Client: What surface of the target does this binder cover?

Consultant: A mostly helical patch on a bacterial ABM domain-containing protein, where nonpolar side chains lie among charged ones. All structures and binding effects here are computed, not measured.

Client: The target sequence is: MAFVVAATWKAKEGEEKRVEETIRIMTPLSRAEEGNLFYQAQVSPEDPRTFFLYEQYVDEAGYEAHKATSYFQENVFDYIIEYLEERSVKTYTTIDV

The starting design, an 82-residue minibinder, is: SEEEEERLIDALREEMYQLLAEIAIIQRKSPAANSPPHQEEFSYLMRAFREAETPEELRVIRAQMRAFLAELQALAEAEARQ

Here is the predicted structure of the unmutated complex.
């Protein structure tokens, strides 16, 4: 059973490259975390401003540790948030079949 | 050309994403590599990397990342021998 995070980031008009570059910084850092099982971002083929981040952690504490990292604070809350038109985060647990 | 410069920037960035991850891994595993000044240096390098736009700017920051990584590796090795 894994803890799942599904986040949507919609870039403000003209900020698509900024959001992609931020994701490119975050991806290898996130994948290196002890509690991270999977980390992959996608861009919508229908709307190049819409990014979807799919993440899996060993448990909820693993996700909390991810949010507590200095690079999460510095890249997400202190930086990319002001360049997003929308941000949503939904969480799930896997249905292991 | 612009196309050549873009390819150089992409290649530099690809390496530098991995350098940042390597630094973060060492800092997580080794207290000697993660003092407050070390944390400040990581934050600086990350911000400088975000703001760099030219191959010349990126090469300077990459050299700084490489030097910092080497310093942290040496500290982690020294810690492991104790």
């Amino acid at each position: 059973m894994a803890f799942v995070v599904a986040a949507t980031w919609k870039a403000k008009e003209g900020e698509e490259k900024r959001v992609e570059e931020t994701i490119r910084i975050m991806t290898p850092l996130s994948r290196a975390e002890e509690g991270n099982l999977f980390y992959q971002a996608q861009v919508s083929p229908e709307d190049p401003r819409t990014f979807f981040l799919y993440e899996q952690y060993v448990d909820e504490a693993g996700y909390e540790a991810h949010k507590a990292t200095s690079y999460f604070q510095e890249n997400v809350f202190d930086y990319i948030i002001e360049y997003l038109e929308e941000r949503s985060v939904k969480t799930y647990t896997t249905i292991d079949v | 050309s612009e196309e050549e410069e873009e390819r150089l920037i992409d290649a530099l960035r690809e390496e530098m994403y991995q350098l940042l991850a390597e630094i973060a891994i060492i800092q997580r595993k080794s207290p000697a590599a993660n003092s407050p000044p070390h944390q400040e240096e990581f934050s600086y390098l990350m911000r400088a990397f975000r703001e760099a736009e030219t191959p010349e700017e990126l090469r300077v920051i990459r050299a700084q990342m490489r030097a910092f990584l080497a310093e942290l590796q040496a500290l982690a090795e020294a810690e492991a021998r104790q």

Consultant: That is our first reference, meaning the best design so far, on which each mutant is built. Its first two helices face the target. I label the target's residues as such; all others are the binder's.

Client: Lys29, on helix 1, has no steady target contact. Does Lys29 to His weaken or strengthen binding?

Consultant: Neither; predicted binding is steady, and the reference stays. The histidine only grazes target Glu34, probably too lightly to matter.

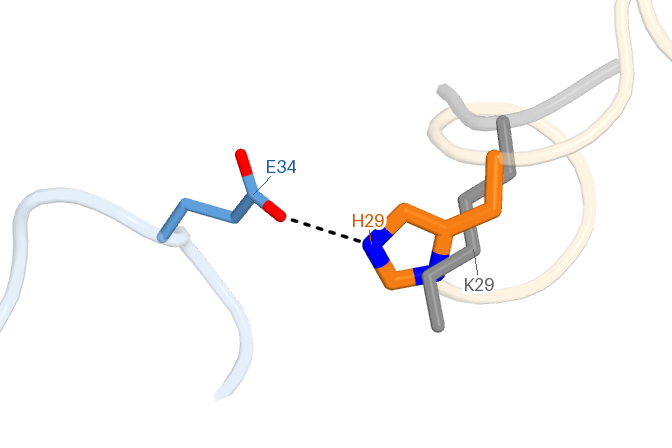
Lys29 to His near target Glu34, with the old side chain gray, the new one orange and target residues blue. Only one of the repeated predictions is pictured each time, with dashes for its possible hydrogen bonds; the discussion ignores those that don't recur across predictions.

Client: Met46, on helix 2, lies against target Tyr71 and Glu74. Is Met46 to Arg an improvement or a regression?

Consultant: A predicted regression. Arginine keeps target Tyr71, hydrogen-bonds to target Ser70 and forms a salt bridge with target Glu74, while Phe42 trades target Tyr71 for target Leu29. The new polar contacts may not repay the cost of partly burying a charge.

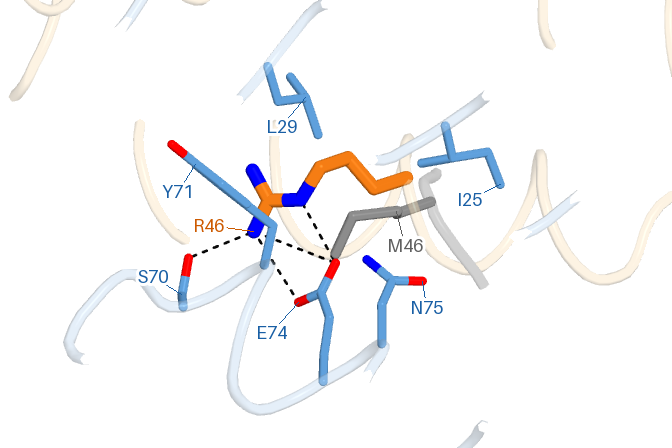
Met46 to Arg beside target Ser70, Tyr71 and Glu74.

Client: On helix 2, Phe42 touches target Tyr71 and Phe49 touches target Ile25. Should Phe42 to Val with Phe49 to Leu be considered a downgrade?

Consultant: Yes, a predicted downgrade. Val42 meets target Leu29 instead, and Leu49 stays on target Ile25. Smaller side chains probably fill the interface less well, though neither mutation can be blamed alone.

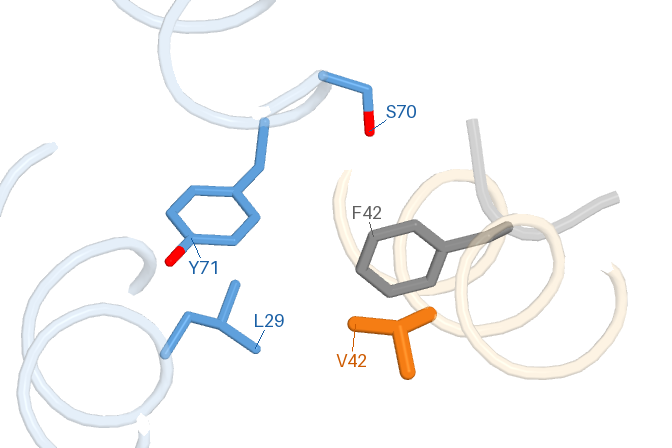
Phe42 to Val near target Leu29, Ser70 and Tyr71.

Client: Any binding penalty from Phe49 to Lys, replacing the ring against target Ile25?

Consultant: Yes, a large predicted penalty. No reliable bound arrangement emerges. A charged amine likely makes a poor partner for the nonpolar target Ile25.

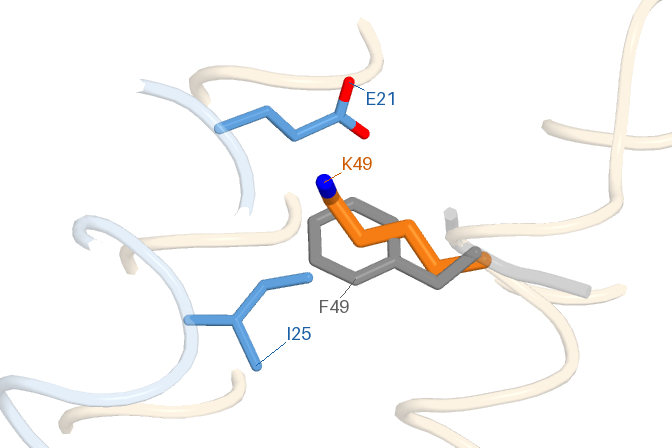
Phe49 to Lys with target Glu21 and Ile25.

Client: Tyr17, on helix 1, hydrogen-bonds to target Glu21 and rests on target Arg24 and Ile25, while Phe42 meets target Tyr71. Does Tyr17 to Glu with Phe42 to Tyr weaken or strengthen binding?

Consultant: It greatly weakens predicted binding, and the binder's placement becomes uncertain. Swapping a ring for a negative charge near target Glu21 is a plausible cause, but Tyr42 may contribute.

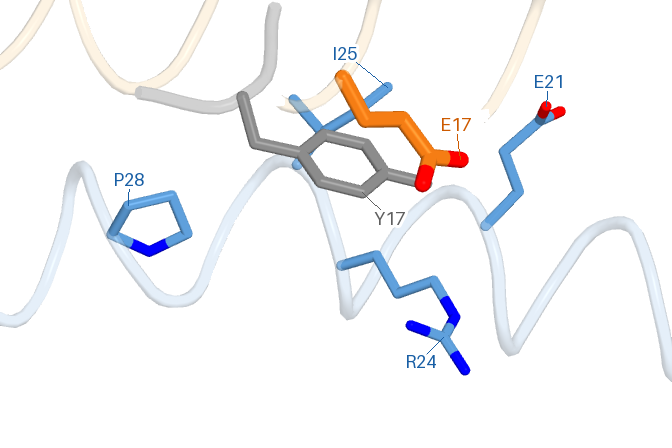
Tyr17 to Glu with target Glu21, Arg24, Ile25 and Pro28.

Client: The binder's own Ile25, on helix 1, sits against target Ala32. Is Ile25 to Leu an improvement or a regression?

Consultant: A large computed regression. Leucine still touches target Ala32, and Phe42 gains target Leu29, so the contacts don't explain it. Leucine branches farther from the backbone, which may fit poorly here.

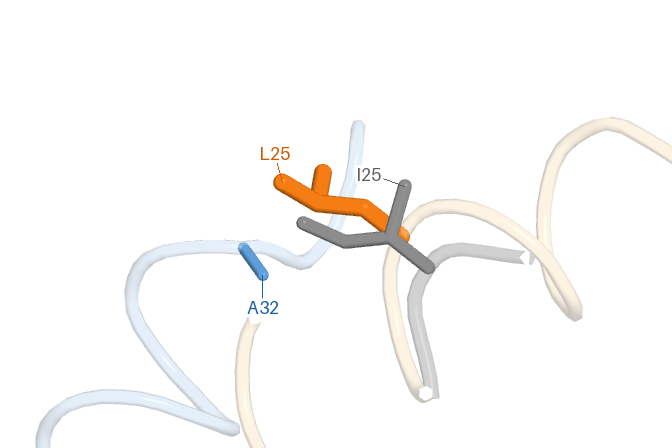
Ile25 to Leu beside target Ala32.

Client: Ala21, on helix 1, rests on target Pro28. Should Ala21 to Met count as a downgrade?

Consultant: Yes, a downgrade in the predictions. Methionine reaches both target Pro28 and Ala32, but its bulk may keep the helix from settling close.

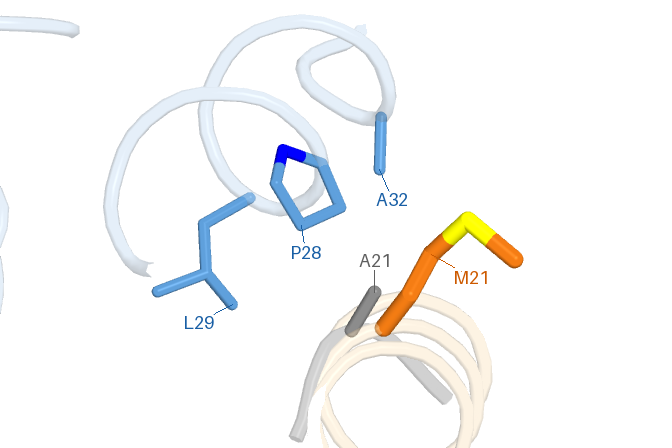
Ala21 to Met near target Pro28, Leu29 and Ala32.

Client: Ser43, on helix 2, hydrogen-bonds to target Glu74. Any binding penalty from Ser43 to Ile?

Consultant: None; it's a large predicted bonus, and this mutant becomes the reference. Isoleucine lies against target Ser70 and Glu74, and Arg47 and Arg50 both gain salt bridges to that glutamate. It seems to add nonpolar packing while leaving the carboxylate to the arginines.

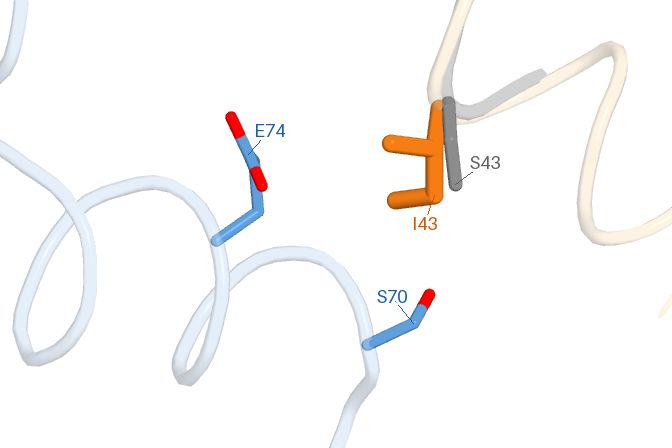
Ser43 to Ile beside target Ser70 and Glu74.

Client: Does Ile43 to Arg, at that contact with target Ser70 and Glu74, weaken or strengthen binding?

Consultant: It sharply weakens modelled binding, so Ile43 stays. Arginine hardly reaches target Glu74 despite their opposite charges. Compact packing apparently matters more here than another positive charge.

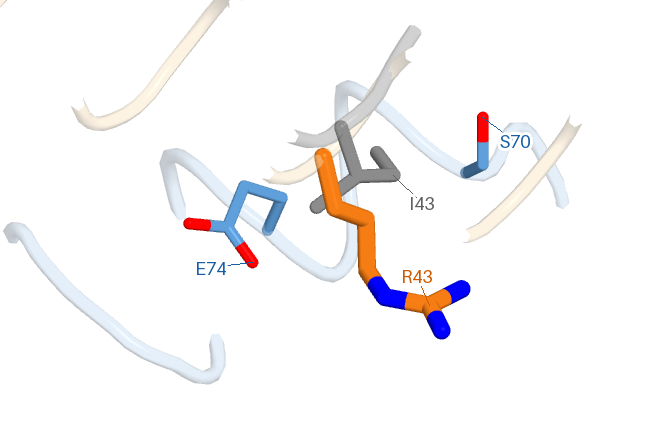
Ile43 to Arg with target Ser70 and Glu74.

Client: In this reference, Ala21 touches target Pro28 and Leu29. Is Ala21 to Glu an improvement or a regression?

Consultant: A large predicted regression. The glutamate keeps only target Pro28, and Tyr17 loses its hydrogen bond to target Glu21. A longer, charged side chain probably disturbs this snug nonpolar spot.

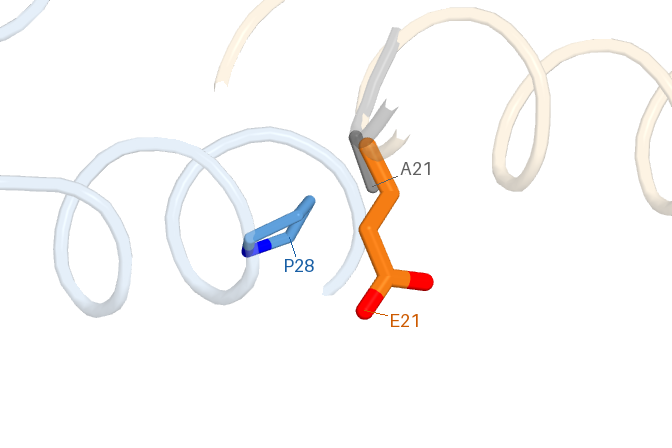
Ala21 to Glu near target Pro28, with the old binder laid onto the new pose.

Client: Should Ala21 to Leu, facing the same target Pro28 and Leu29, be considered a downgrade?

Consultant: Yes, a large computed downgrade. Leucine keeps target Pro28 but loses target Leu29. Since methionine, glutamate and leucine all fall short of alanine, size is the likely common problem.

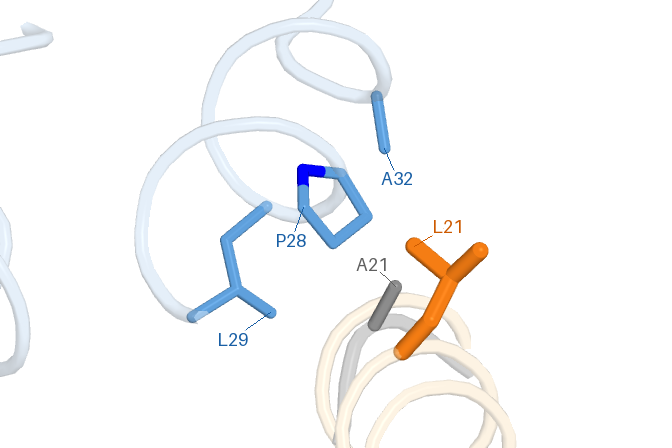
Ala21 to Leu near target Pro28, Leu29 and Ala32.

Client: Tyr17 contacts target Glu21, Arg24 and Ile25, and nearby Leu20 brushes target Ile25 and Leu29. Any binding penalty from Tyr17 to Trp with Leu20 to Glu?

Consultant: Yes, a heavy predicted penalty. Tryptophan keeps tyrosine's partners and Glu20 forms a salt bridge with target Arg24, but the binder shifts. Glu14 loses its own bridge to that arginine, and Ala21 leaves target Pro28 and Leu29. The shift may be the cost, and either mutation could drive it.

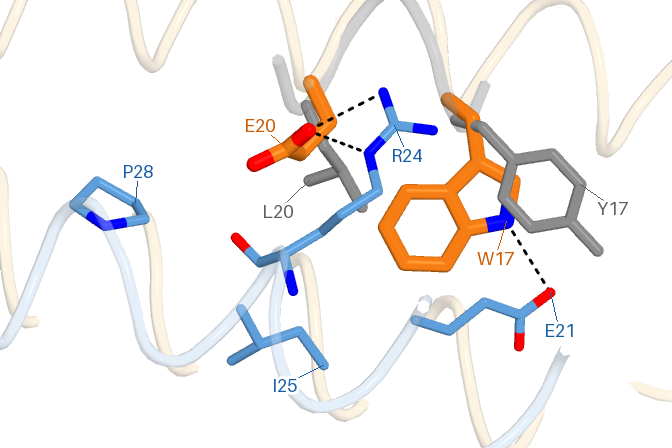
Tyr17 to Trp and Leu20 to Glu near target Glu21, Arg24, Ile25 and Pro28, with the old binder laid onto the new pose.

Client: Arg13, on helix 1, lies against target Glu21 in a salt bridge; Glu41, on helix 2, has no lasting target contact. Does Arg13 to Lys with Glu41 to Arg weaken or strengthen binding?

Consultant: It strengthens predicted binding, and both mutations enter the reference. Lys13 keeps the bridge and Arg41 finds no steady partner, so the contacts offer little explanation. A less negative binder may suit this glutamate-bearing surface, but neither mutation earns the credit alone.

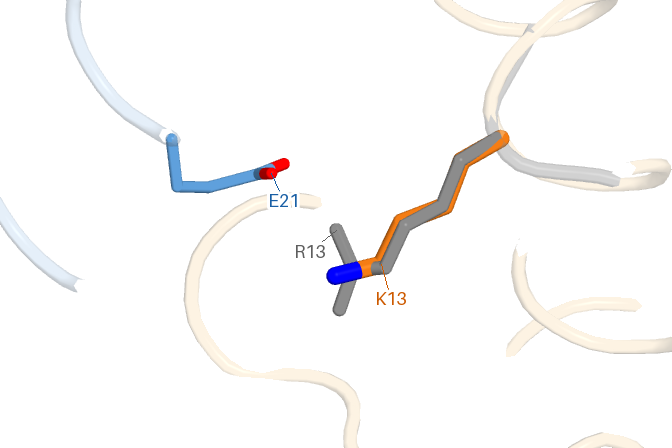
Arg13 to Lys beside target Glu21.

Client: Neither Met16 on helix 1 nor Tyr44 on helix 2 steadily touches the target. Is Met16 to Gly with Tyr44 to Lys an improvement or a regression?

Consultant: A modelled regression. Neither new residue engages the target, yet Tyr17 loses target Glu21 and Ala21 loses target Leu29. Flexible glycine may loosen helix 1, though its effect can't be separated from the lysine's.

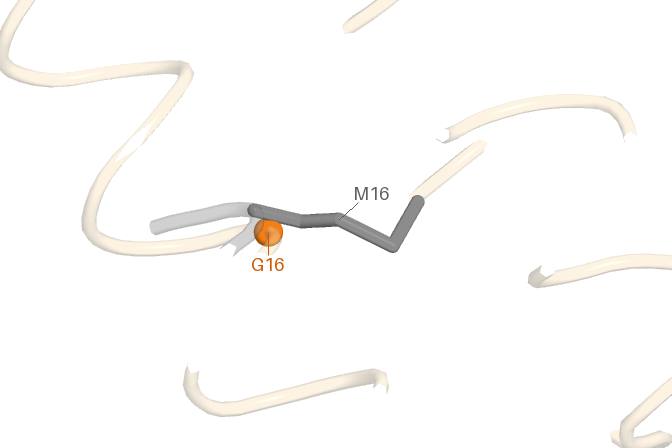
Met16 to Gly, with no target residue close enough to draw.

Client: On helix 2, Arg47 and Arg50 pair with target Glu74. Arg50 also hydrogen-bonds to target Asn75 and touches target Ile25 and Tyr79. Is Arg47 to Asn with Arg50 to Met a downgrade?

Consultant: Yes, a large predicted downgrade, with no dependable placement of the binder. Removing both positive partners of target Glu74 is the likely reason.

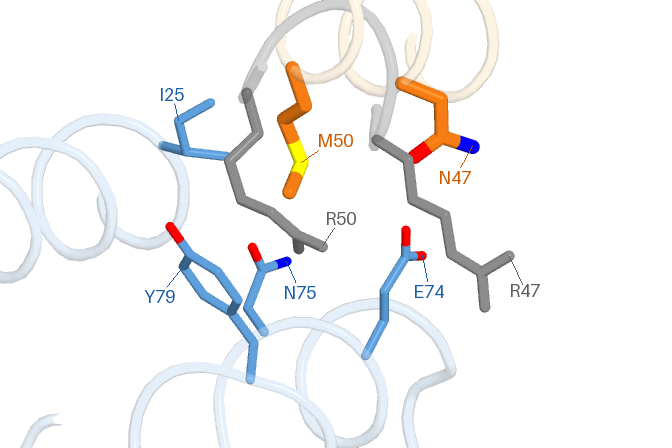
Arg47 to Asn and Arg50 to Met with target Ile25, Glu74, Asn75 and Tyr79.

Client: Leu8, on helix 1, makes no steady target contact. Any binding penalty from Leu8 to Gln?

Consultant: None predicted, and no bonus either, so Leu8 stays. Glutamine also makes no lasting contact, presumably being too far from the interface.

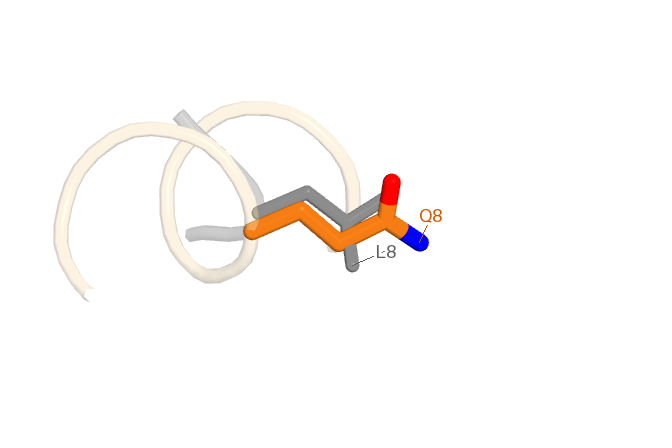
Leu8 to Gln, with no target residue close enough to draw.

Client: Ile43 rests on target Ser70 and Glu74, and Arg47 pairs with that glutamate. Does Ile43 to Tyr with Arg47 to Asp weaken or strengthen binding?

Consultant: It greatly weakens computed binding, leaving no trustworthy picture of the complex. Aspartate may repel target Glu74, and tyrosine may be too bulky; their shares are unknown.

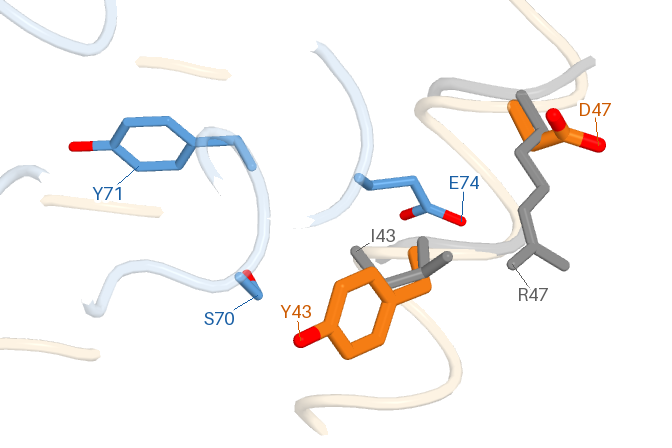
Ile43 to Tyr and Arg47 to Asp with target Ser70, Tyr71 and Glu74.

Client: Lys29 still lacks a steady target partner. On the present reference, is Lys29 to His an improvement or a regression?

Consultant: Neither; it's predicted to perform on par, and Lys29 stays. Histidine now hydrogen-bonds to target Glu34, while Ala21 loses target Leu29. A bond at the rim, competing with water, probably adds little.

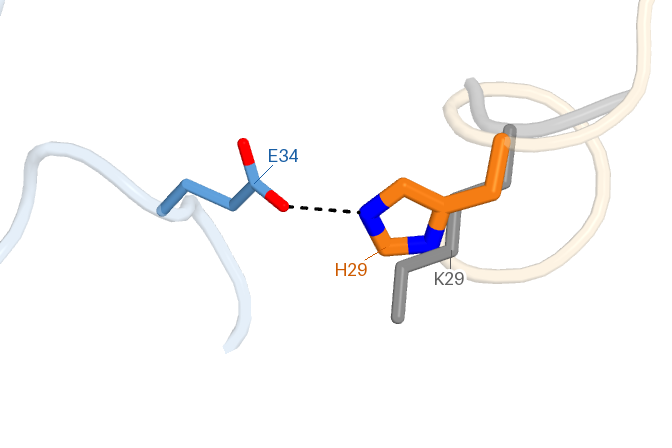
Lys29 to His beside target Glu34.

Client: The binder's Ile25 still lies against target Ala32. Should Ile25 to Val be considered a downgrade?

Consultant: No, a predicted upgrade, and it becomes the reference. Valine only skims target Ala32, so added contact isn't the explanation. Given leucine's result, the position may favor a short side chain branched near the backbone.

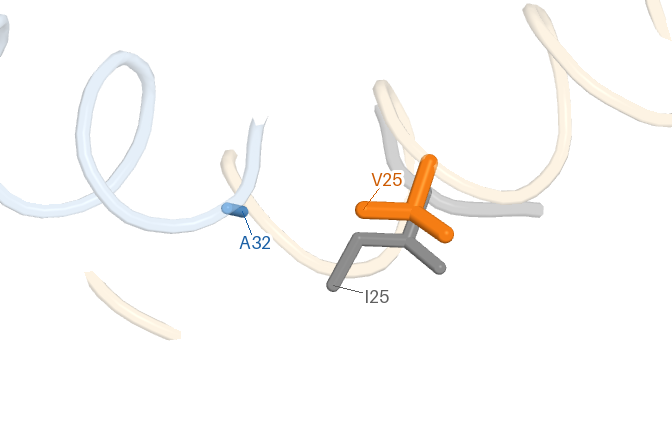
Ile25 to Val beside target Ala32.

Client: Which design comes out best overall?

Consultant: The one carrying Arg13 to Lys, Ile25 to Val, Glu41 to Arg and Ser43 to Ile. It is predicted to bind far better than the start, with a confidently modelled interface. Its sequence is: SEEEEERLIDALKEEMYQLLAEIAVIQRKSPAANSPPHQERFIYLMRAFREAETPEELRVIRAQMRAFLAELQALAEAEARQ

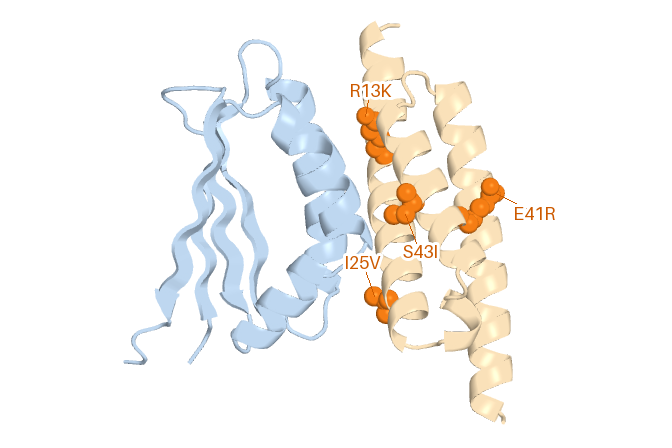
The final complex, with the target pale blue, the binder pale orange and side chains that differ from the start as orange spheres.

Client: So what does this target want from a binder?

Consultant: On helix 1, the predictions favor a close fit: tiny Ala21 against target Pro28 and Leu29, and short Val25 near target Ala32. Tyr17 spreads its ring over target Arg24, Ile25 and Pro28 and joins Lys13 in holding target Glu21. Arg28 hydrogen-bonds to target Tyr71 and the backbone of target Ala32, though no mutant tests it.

On helix 2, they favor nonpolar Phe42, Met46 and Phe49 across target Tyr71 and Ile25. Around target Glu74, they favor compact, nonpolar Ile43 with positive Arg47 and Arg50, although those arginines are tested only in double mutants.

They argue against enlarging position 21, leucine at 25, positive charges at 43, 46 or 49, and probably glycine within helix 1. A new salt bridge or hydrogen bond is not enough to improve predicted binding when the surrounding fit suffers.